# Side-chain choices in a minibinder for ClpS

The starting design is a 74-residue minibinder that lays two helices against a mostly helical surface of its target, the bacterial ATP-dependent Clp protease adapter protein ClpS. All structures and binding outcomes here are computed predictions, not experimental measurements.

Target sequence: MSKQNLEEIIQTGIADTELSTEISTAIKRPRKYKVLLLNDDYTPMDFVVEVLKHFFHLNEEVAIQVMLQVHFQGKGVCGVFTRDIAETKVALVNEYARMNQHPLLSSMEPE

Starting binder: SEPAYLGLIGKLIRFLKRGYPSFRAALQATPDDGDDDNVARRAFLSETLDLLAEAIAELERDYRKLKAKIERNQ

In silico complex, binder last:
């Protein structure tokens, strides 16, 4: 029995196109990471809002809400990204904060 | 310096106060009709208004304390 005949039997009897597509999609799902800002006592609130708008493209309403979460709850989620994008955003935010003489810290964790 | 820091606190109070009417107007414009999306948006806006009020009150207390300290020291 050839390999091609076995594949044909499997295709006809077990998997239809919809099932095969769902399995393939689940297997290929990329891992996502949350990017965070962490509270400190020295970074001004308007600078935090600026970071959220510039690096994470949040509108002002959402940026203010996330900034308030950072201030009152100790941290806030800025967005969810693939690993490479999240690492880049963390590095850029931390570099920007230090260039502006602020201790603001960004980090990331798995979703 | 303390006078410069007082100015910073004042700037932050003004920043937050400028945003407050925008959130209040958005809440007033969001229907109170029990729809799931409207319920969620009203909750978000209401929580944001509460947090803004708390932040403003916190900064106003800090502003008053520092201003009084500066005035004592001439």
């Amino acid at each position: 029995m050839s390999k091609q005949n076995l594949e044909e039997i499997i295709q006809t009897g077990i998997a239809d196109t919809e099932l095969s597509t769902e399995i393939s999609t689940a297997i290929k799902r990329p891992r996502k990471y949350k990017v965070l800002l962490l509270n400190d006592d020295y970074t001004p609130m308007d600078f935090v809002v600026e970071v959220l708008k510039h690096f994470f493209h949040l509108n002002e309403e959402v940026a203010i809400q996330v900034m308030l979460q950072v201030h009152f709850q100790g941290k806030g989620v800025c967005g969810v990204f693939t690993r490479d994008i999240a690492e880049t955003k963390v590095a850029l935010v931390n570099e920007y904060a230090r260039m502006n003489q602020h201790p603001l810290l960004s980090s990331m964790e798995p979703e | 310096s303390e006078p410069a820091y007082l100015g910073l606190i004042g700037k932050l109070i003004r920043f937050l106060k400028r945003g407050y009417p925008s959130f209040r107007a958005a809440l007033q414009a969001t229907p109170d009709d029990g729809d799931d999306d409207n319920v969620a948006r009203r909750a978000f806006l209401s929580e944001t208004l509460d947090l803004l009020a708390e932040a403003i009150a916190e900064l106003e207390r800090d502003y008053r304390k520092l201003k009084a300290k500066i005035e004592r020291n001439q």

On binder helix 1, L12, F15 and L16 cover the target patch formed by M45, D46 and V49. Binder K11 makes a salt bridge with target D46, and binder F23 rests on target E61 and I64.

Helix 2 runs from a salt bridge between binder R41 and target E61 to a hydrogen bond between binder E58 and target H71, passing over target V62, Q65, L68 and F72.

Each variant mutates the binder and is compared with the baseline, the best design so far.

## E47N

Binder E47, on helix 2, grazes target Q65 and Q73. Changing it to asparagine is predicted to be harmless but brings no gain, so the baseline stays. N47 still brushes Q65, suggesting that the negative charge matters little here.

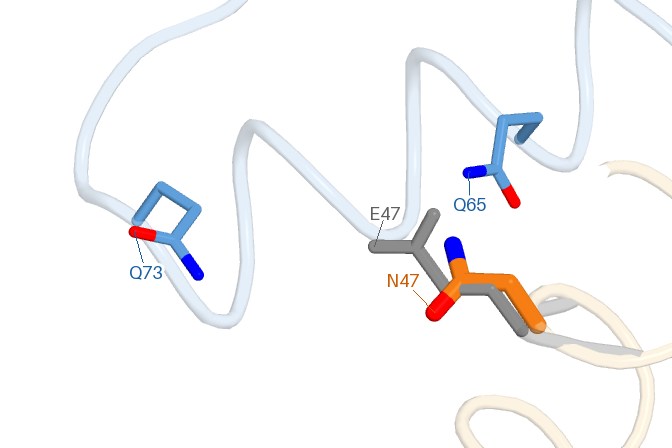
E47N beside target Q65 and Q73, with the old side chain gray, the new one orange and target residues blue. Here and below, any dashes link polar atoms that lie close in one sampled model; the text follows the consensus of the predictions, so the two can differ.

## L45K

Lysine replaces binder L45, a helix 2 residue in slight contact with target E61. The modelled interaction gets much weaker. Although lysine could in principle pair with glutamate, the binder has no reliable placement, and the contacts leave the loss unexplained.

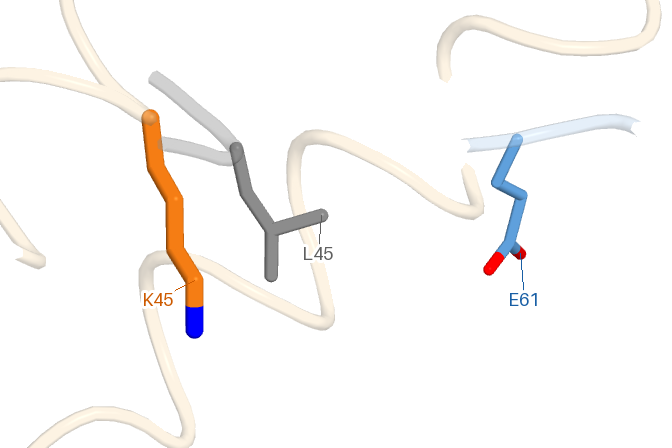
L45K with target E61.

## E58R

On helix 2, binder E58 hydrogen-bonds to target H71. Mutating it to arginine is predicted to be very damaging. No dependable binding arrangement emerges, perhaps because arginine reverses the charge and cannot accept a hydrogen bond as glutamate does.

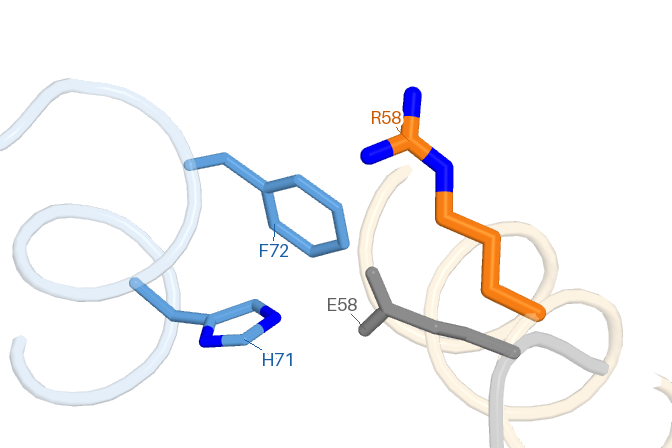
E58R with target H71 and F72.

## L51R

Binder L51, on helix 2, nestles against target L68 and F72. With arginine in its place, predicted affinity is far lower. The binder's position becomes uncertain; a charged group probably suits this hydrophobic patch poorly.

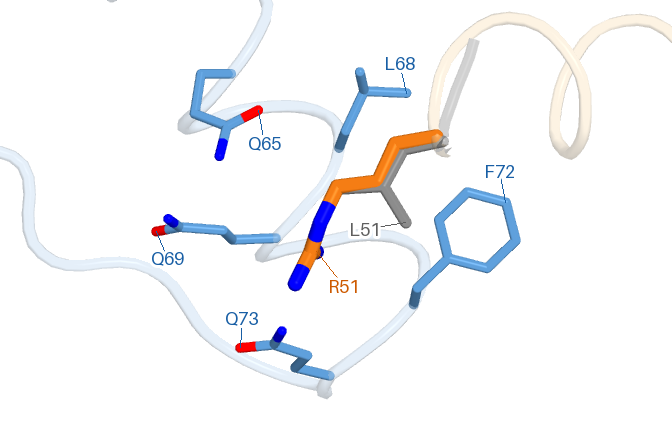
L51R overlaid on the baseline pose, with target Q65, L68, Q69, F72 and Q73.

## A26Y

Tyrosine takes the place of binder A26, which just reaches target E61 from helix 1. The mutation is predicted to be harmful. The ring may be too bulky for this edge of the interface, though there is no trustworthy complex to confirm that.

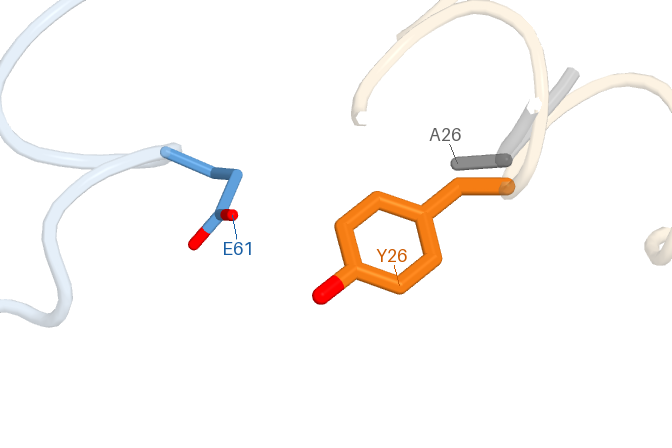
A26Y with target E61.

## T48L

Binder T48 hydrogen-bonds to target Q65 from helix 2. When it becomes leucine, the modelled interaction gets far weaker. The variant cannot be placed with confidence, plausibly because leucine lacks the hydroxyl that lets threonine engage a glutamine.

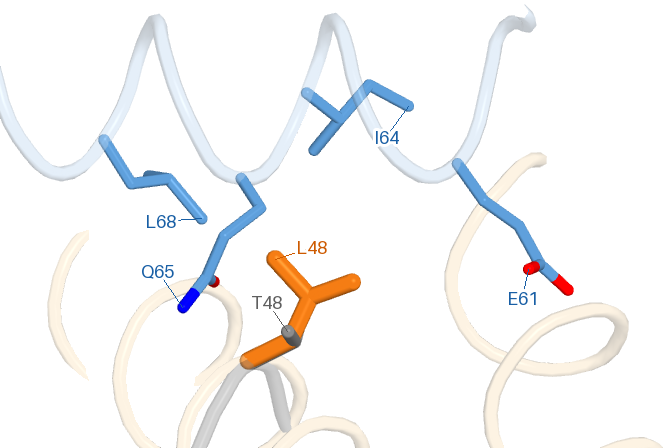
T48L overlaid on the baseline pose, with target E61, I64, Q65 and L68.

## L51W

This variant puts tryptophan at binder L51, against target L68 and F72. Predicted affinity is much lower, and the starting design remains the baseline. The binding geometry is unresolved. Tryptophan and arginine are both larger than leucine, so space may matter here as well as hydrophobicity.

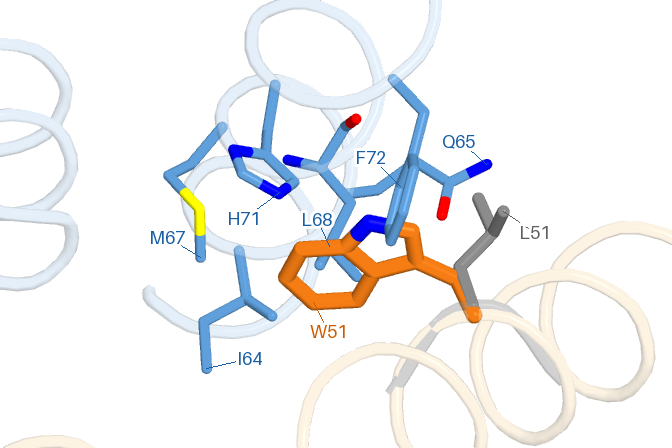
L51W overlaid on the baseline pose, with target residues including L68, H71 and F72.

## E54M

Binder E54, on helix 2, lies against the ring of target F72. Methionine here is predicted to be advantageous, and E54M joins the baseline. M54 keeps the same partner, so the gain probably reflects a better chemical match: a flexible, nonpolar chain suits an aromatic ring more than a carboxylate does.

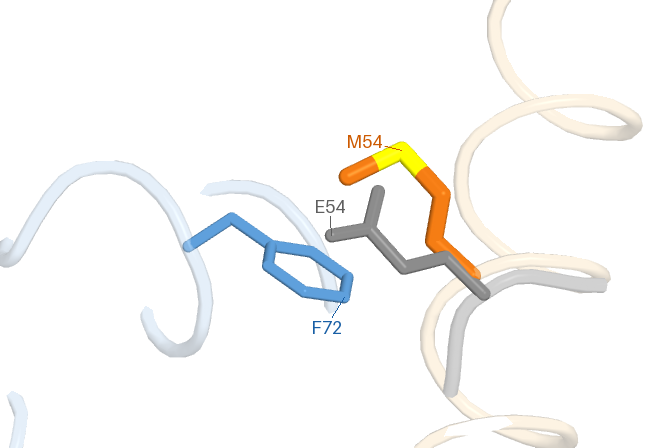
E54M with target F72.

## F44D

In the new baseline, binder F44 on helix 2 covers target E61, V62 and Q65, with a backbone hydrogen bond to Q65 as well. Swapping it for aspartate lowers predicted affinity.

D44 hydrogen-bonds to Q65 and binder F23 gains contact with that residue, while binder E47 loses its hydrogen bond to it. The new contacts apparently cannot replace the ring's broad coverage, and target E61 may repel the added charge.

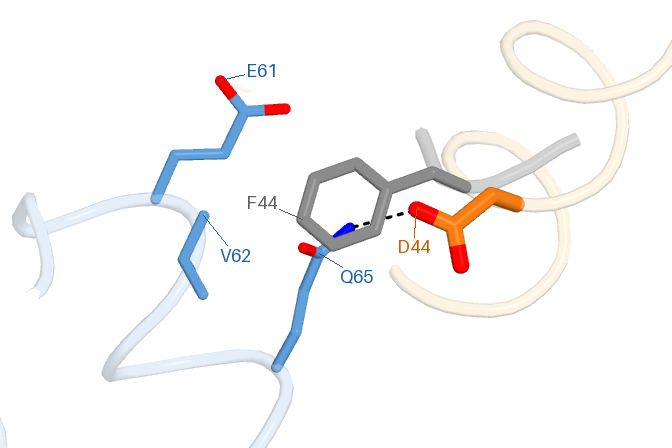
F44D with target E61, V62 and Q65.

## T48W

Binder T48, which both leans on and hydrogen-bonds to target Q65, becomes tryptophan. This is predicted to be highly damaging. No convincing complex forms in the prediction, and a likely cause is loss of the hydroxyl, perhaps compounded by crowding.

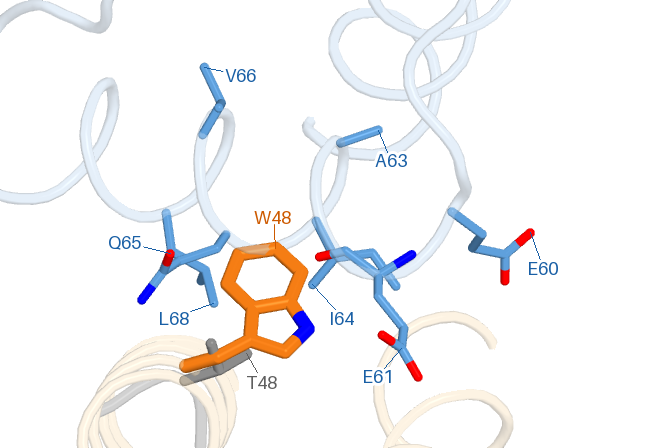
T48W overlaid on the baseline pose, with target residues including I64, Q65 and L68.

## L8W

Binder L8, on helix 1, touches P44 in a target loop. With tryptophan here, the modelled interaction gets much weaker. W8 still meets P44, but the salt bridge between binder K11 and target D46 disappears. The larger ring may disturb how this end of the helix sits.

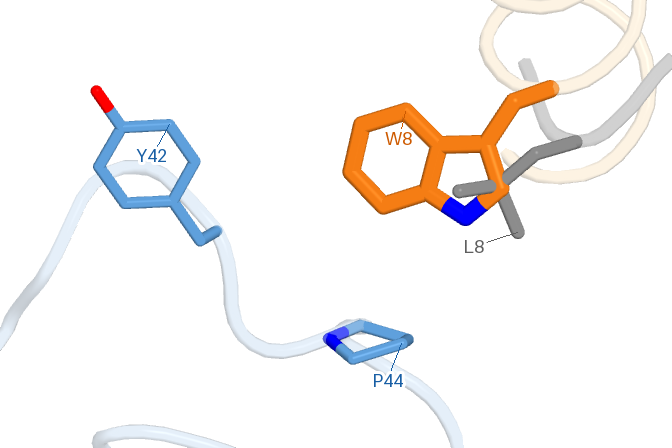
L8W with target Y42 and P44.

## A55M

Methionine replaces binder A55, which sits against target F72 on helix 2. Predicted affinity is far lower. The binder has no well-defined placement, possibly because the helix approaches too closely here to fit much more than a methyl group.

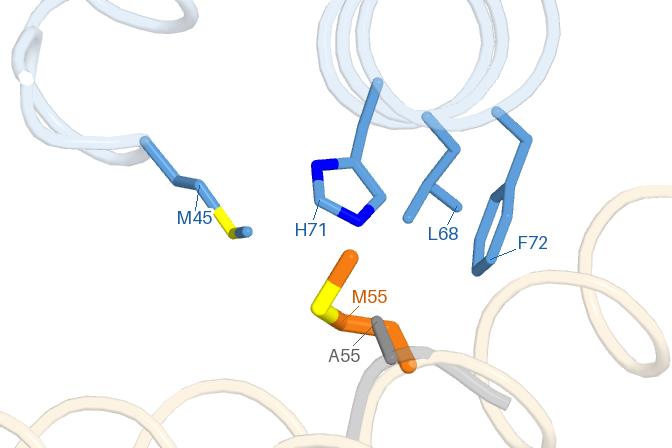
A55M with target M45, L68, H71 and F72.

## T48F

Binder T48, the hydrogen-bonding partner of target Q65, now becomes phenylalanine. The mutation is predicted to be very harmful. The binder adopts a different pose, in which F48 makes no consistent target contact. Together, leucine, tryptophan and phenylalanine point to a need for a small polar residue, though they do not separate size from hydrogen bonding.

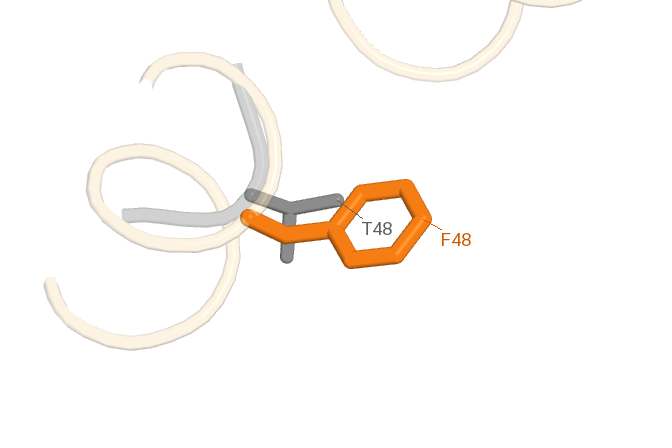
T48F with the baseline binder overlaid on the variant's pose, and no target residue near enough to draw.

## E47H

In the current baseline, binder E47 hydrogen-bonds to target Q65. Substituting histidine makes the modelled interaction much weaker. The resulting pose is unreliable. Since asparagine is tolerated in the starting design, lost charge alone is an unlikely cause; the ring's shape may fit poorly.

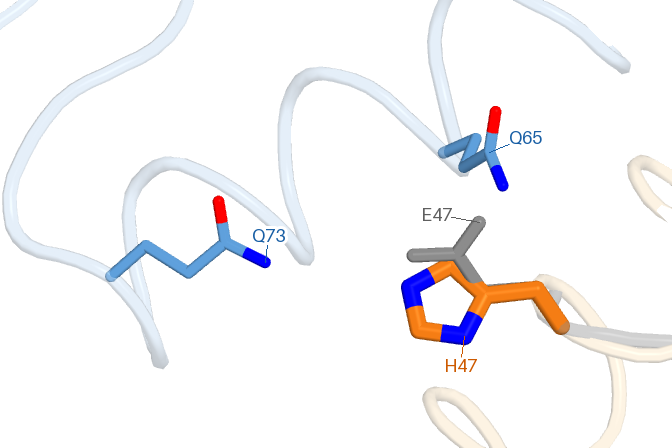
E47H overlaid on the baseline pose, with target Q65 and Q73.

## G19A

Binder G19 lies within helix 1 and has no persistent contact with the target. With alanine there, predicted affinity is much higher, and G19A is carried forward alongside E54M.

A19 only brushes target I64, while binder L59 on the other helix gains contact with target M45. So light a touch seems too little to explain the gain. Alanine favors helices much more than glycine does, and may steady the fold that presents the other side chains.

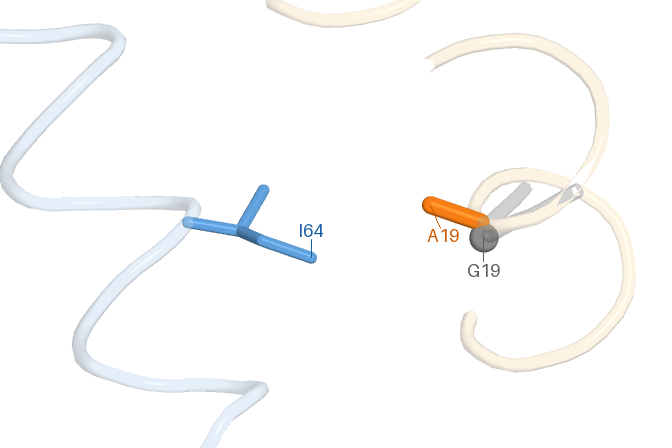
G19A with target I64.

## L12N

Binder L12, on helix 1, rests against target M45. Exchanging it for asparagine is predicted to be helpful, and the baseline now also includes L12N.

N12 stays against M45 and adds a hydrogen bond to its backbone. Binder Y5 gains contacts with target D41 and Y42, and binder L8 with Y42, although binder F44 loses its backbone hydrogen bond to target Q65. The new bond may seat helix 1 more closely along the target loop.

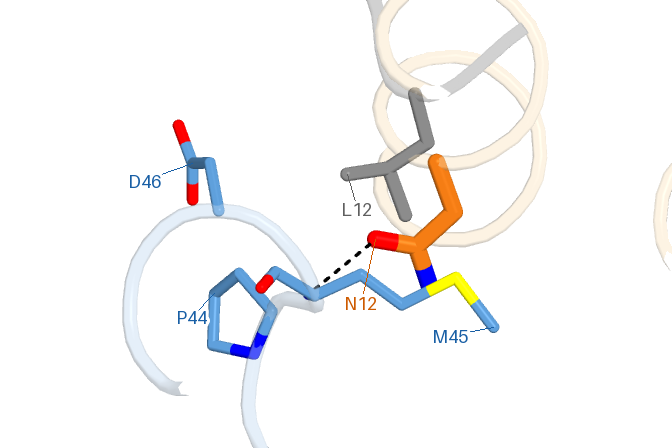
L12N with target P44, M45 and D46.

## L51I

Binder L51, still against target L68 and F72, becomes its isomer isoleucine. The mutation is predicted to be tolerated, with little change either way, and the baseline keeps leucine. I51 retains both partners, consistent with a site that favors a medium-sized aliphatic chain. Binder M54 loses touch with target F72, apparently at little net cost.

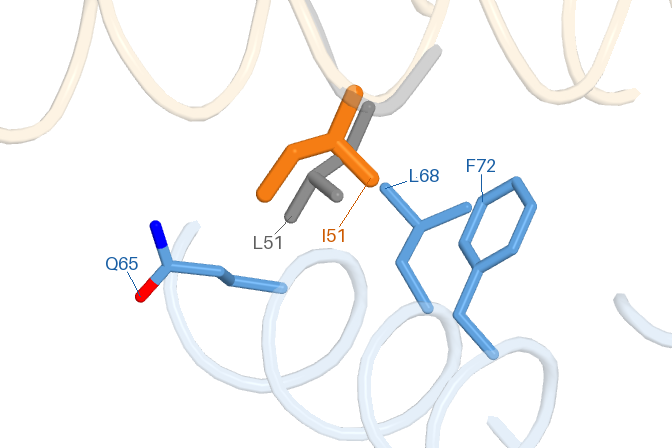
L51I with target Q65, L68 and F72.

## E54M+G19A+L12N

The best design overall carries E54M+G19A+L12N. Its predicted affinity is far higher than that of the starting design, and its interface is modelled with confidence.

Final binder: SEPAYLGLIGKNIRFLKRAYPSFRAALQATPDDGDDDNVARRAFLSETLDLLAMAIAELERDYRKLKAKIERNQ

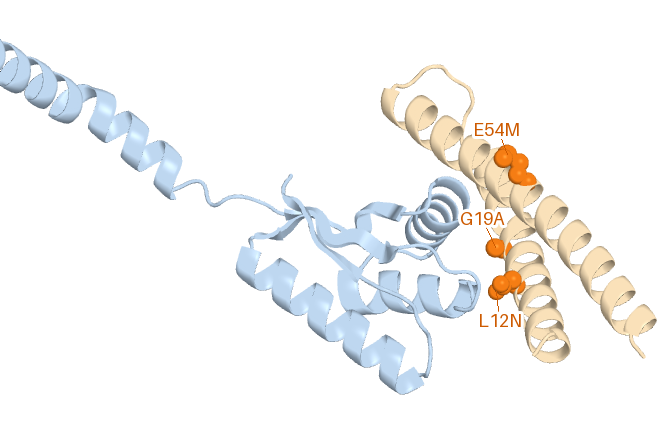
The final complex, with the target pale blue, the binder pale orange and the side chains of E54M+G19A+L12N as orange spheres.

## What ClpS wants from a binder

On binder helix 1, the predictions favor Y5 and a moderately sized L8 along the target loop, asparagine at position 12 to reach the backbone of target M45, and alanine over glycine at position 19. Binder F15, L16 and F23 supply hydrophobic contact, and K11 pairs with target D46, though these four are not varied.

On helix 2, they favor an aromatic F44 and a small, hydrogen-bonding T48 around target Q65. Target L68 and F72 are best met by a fitted nonpolar surface on the binder: leucine or isoleucine at 51, methionine at 54 and alanine at 55, alongside the unvaried L52. Binder R41 and E58 flank this stretch with polar links to target E61 and H71.

The predictions argue against extra bulk at binder positions 8, 26, 48, 51 and 55, against aspartate at 44 or histidine at 47, and against positive charge at 45, 51 or 58.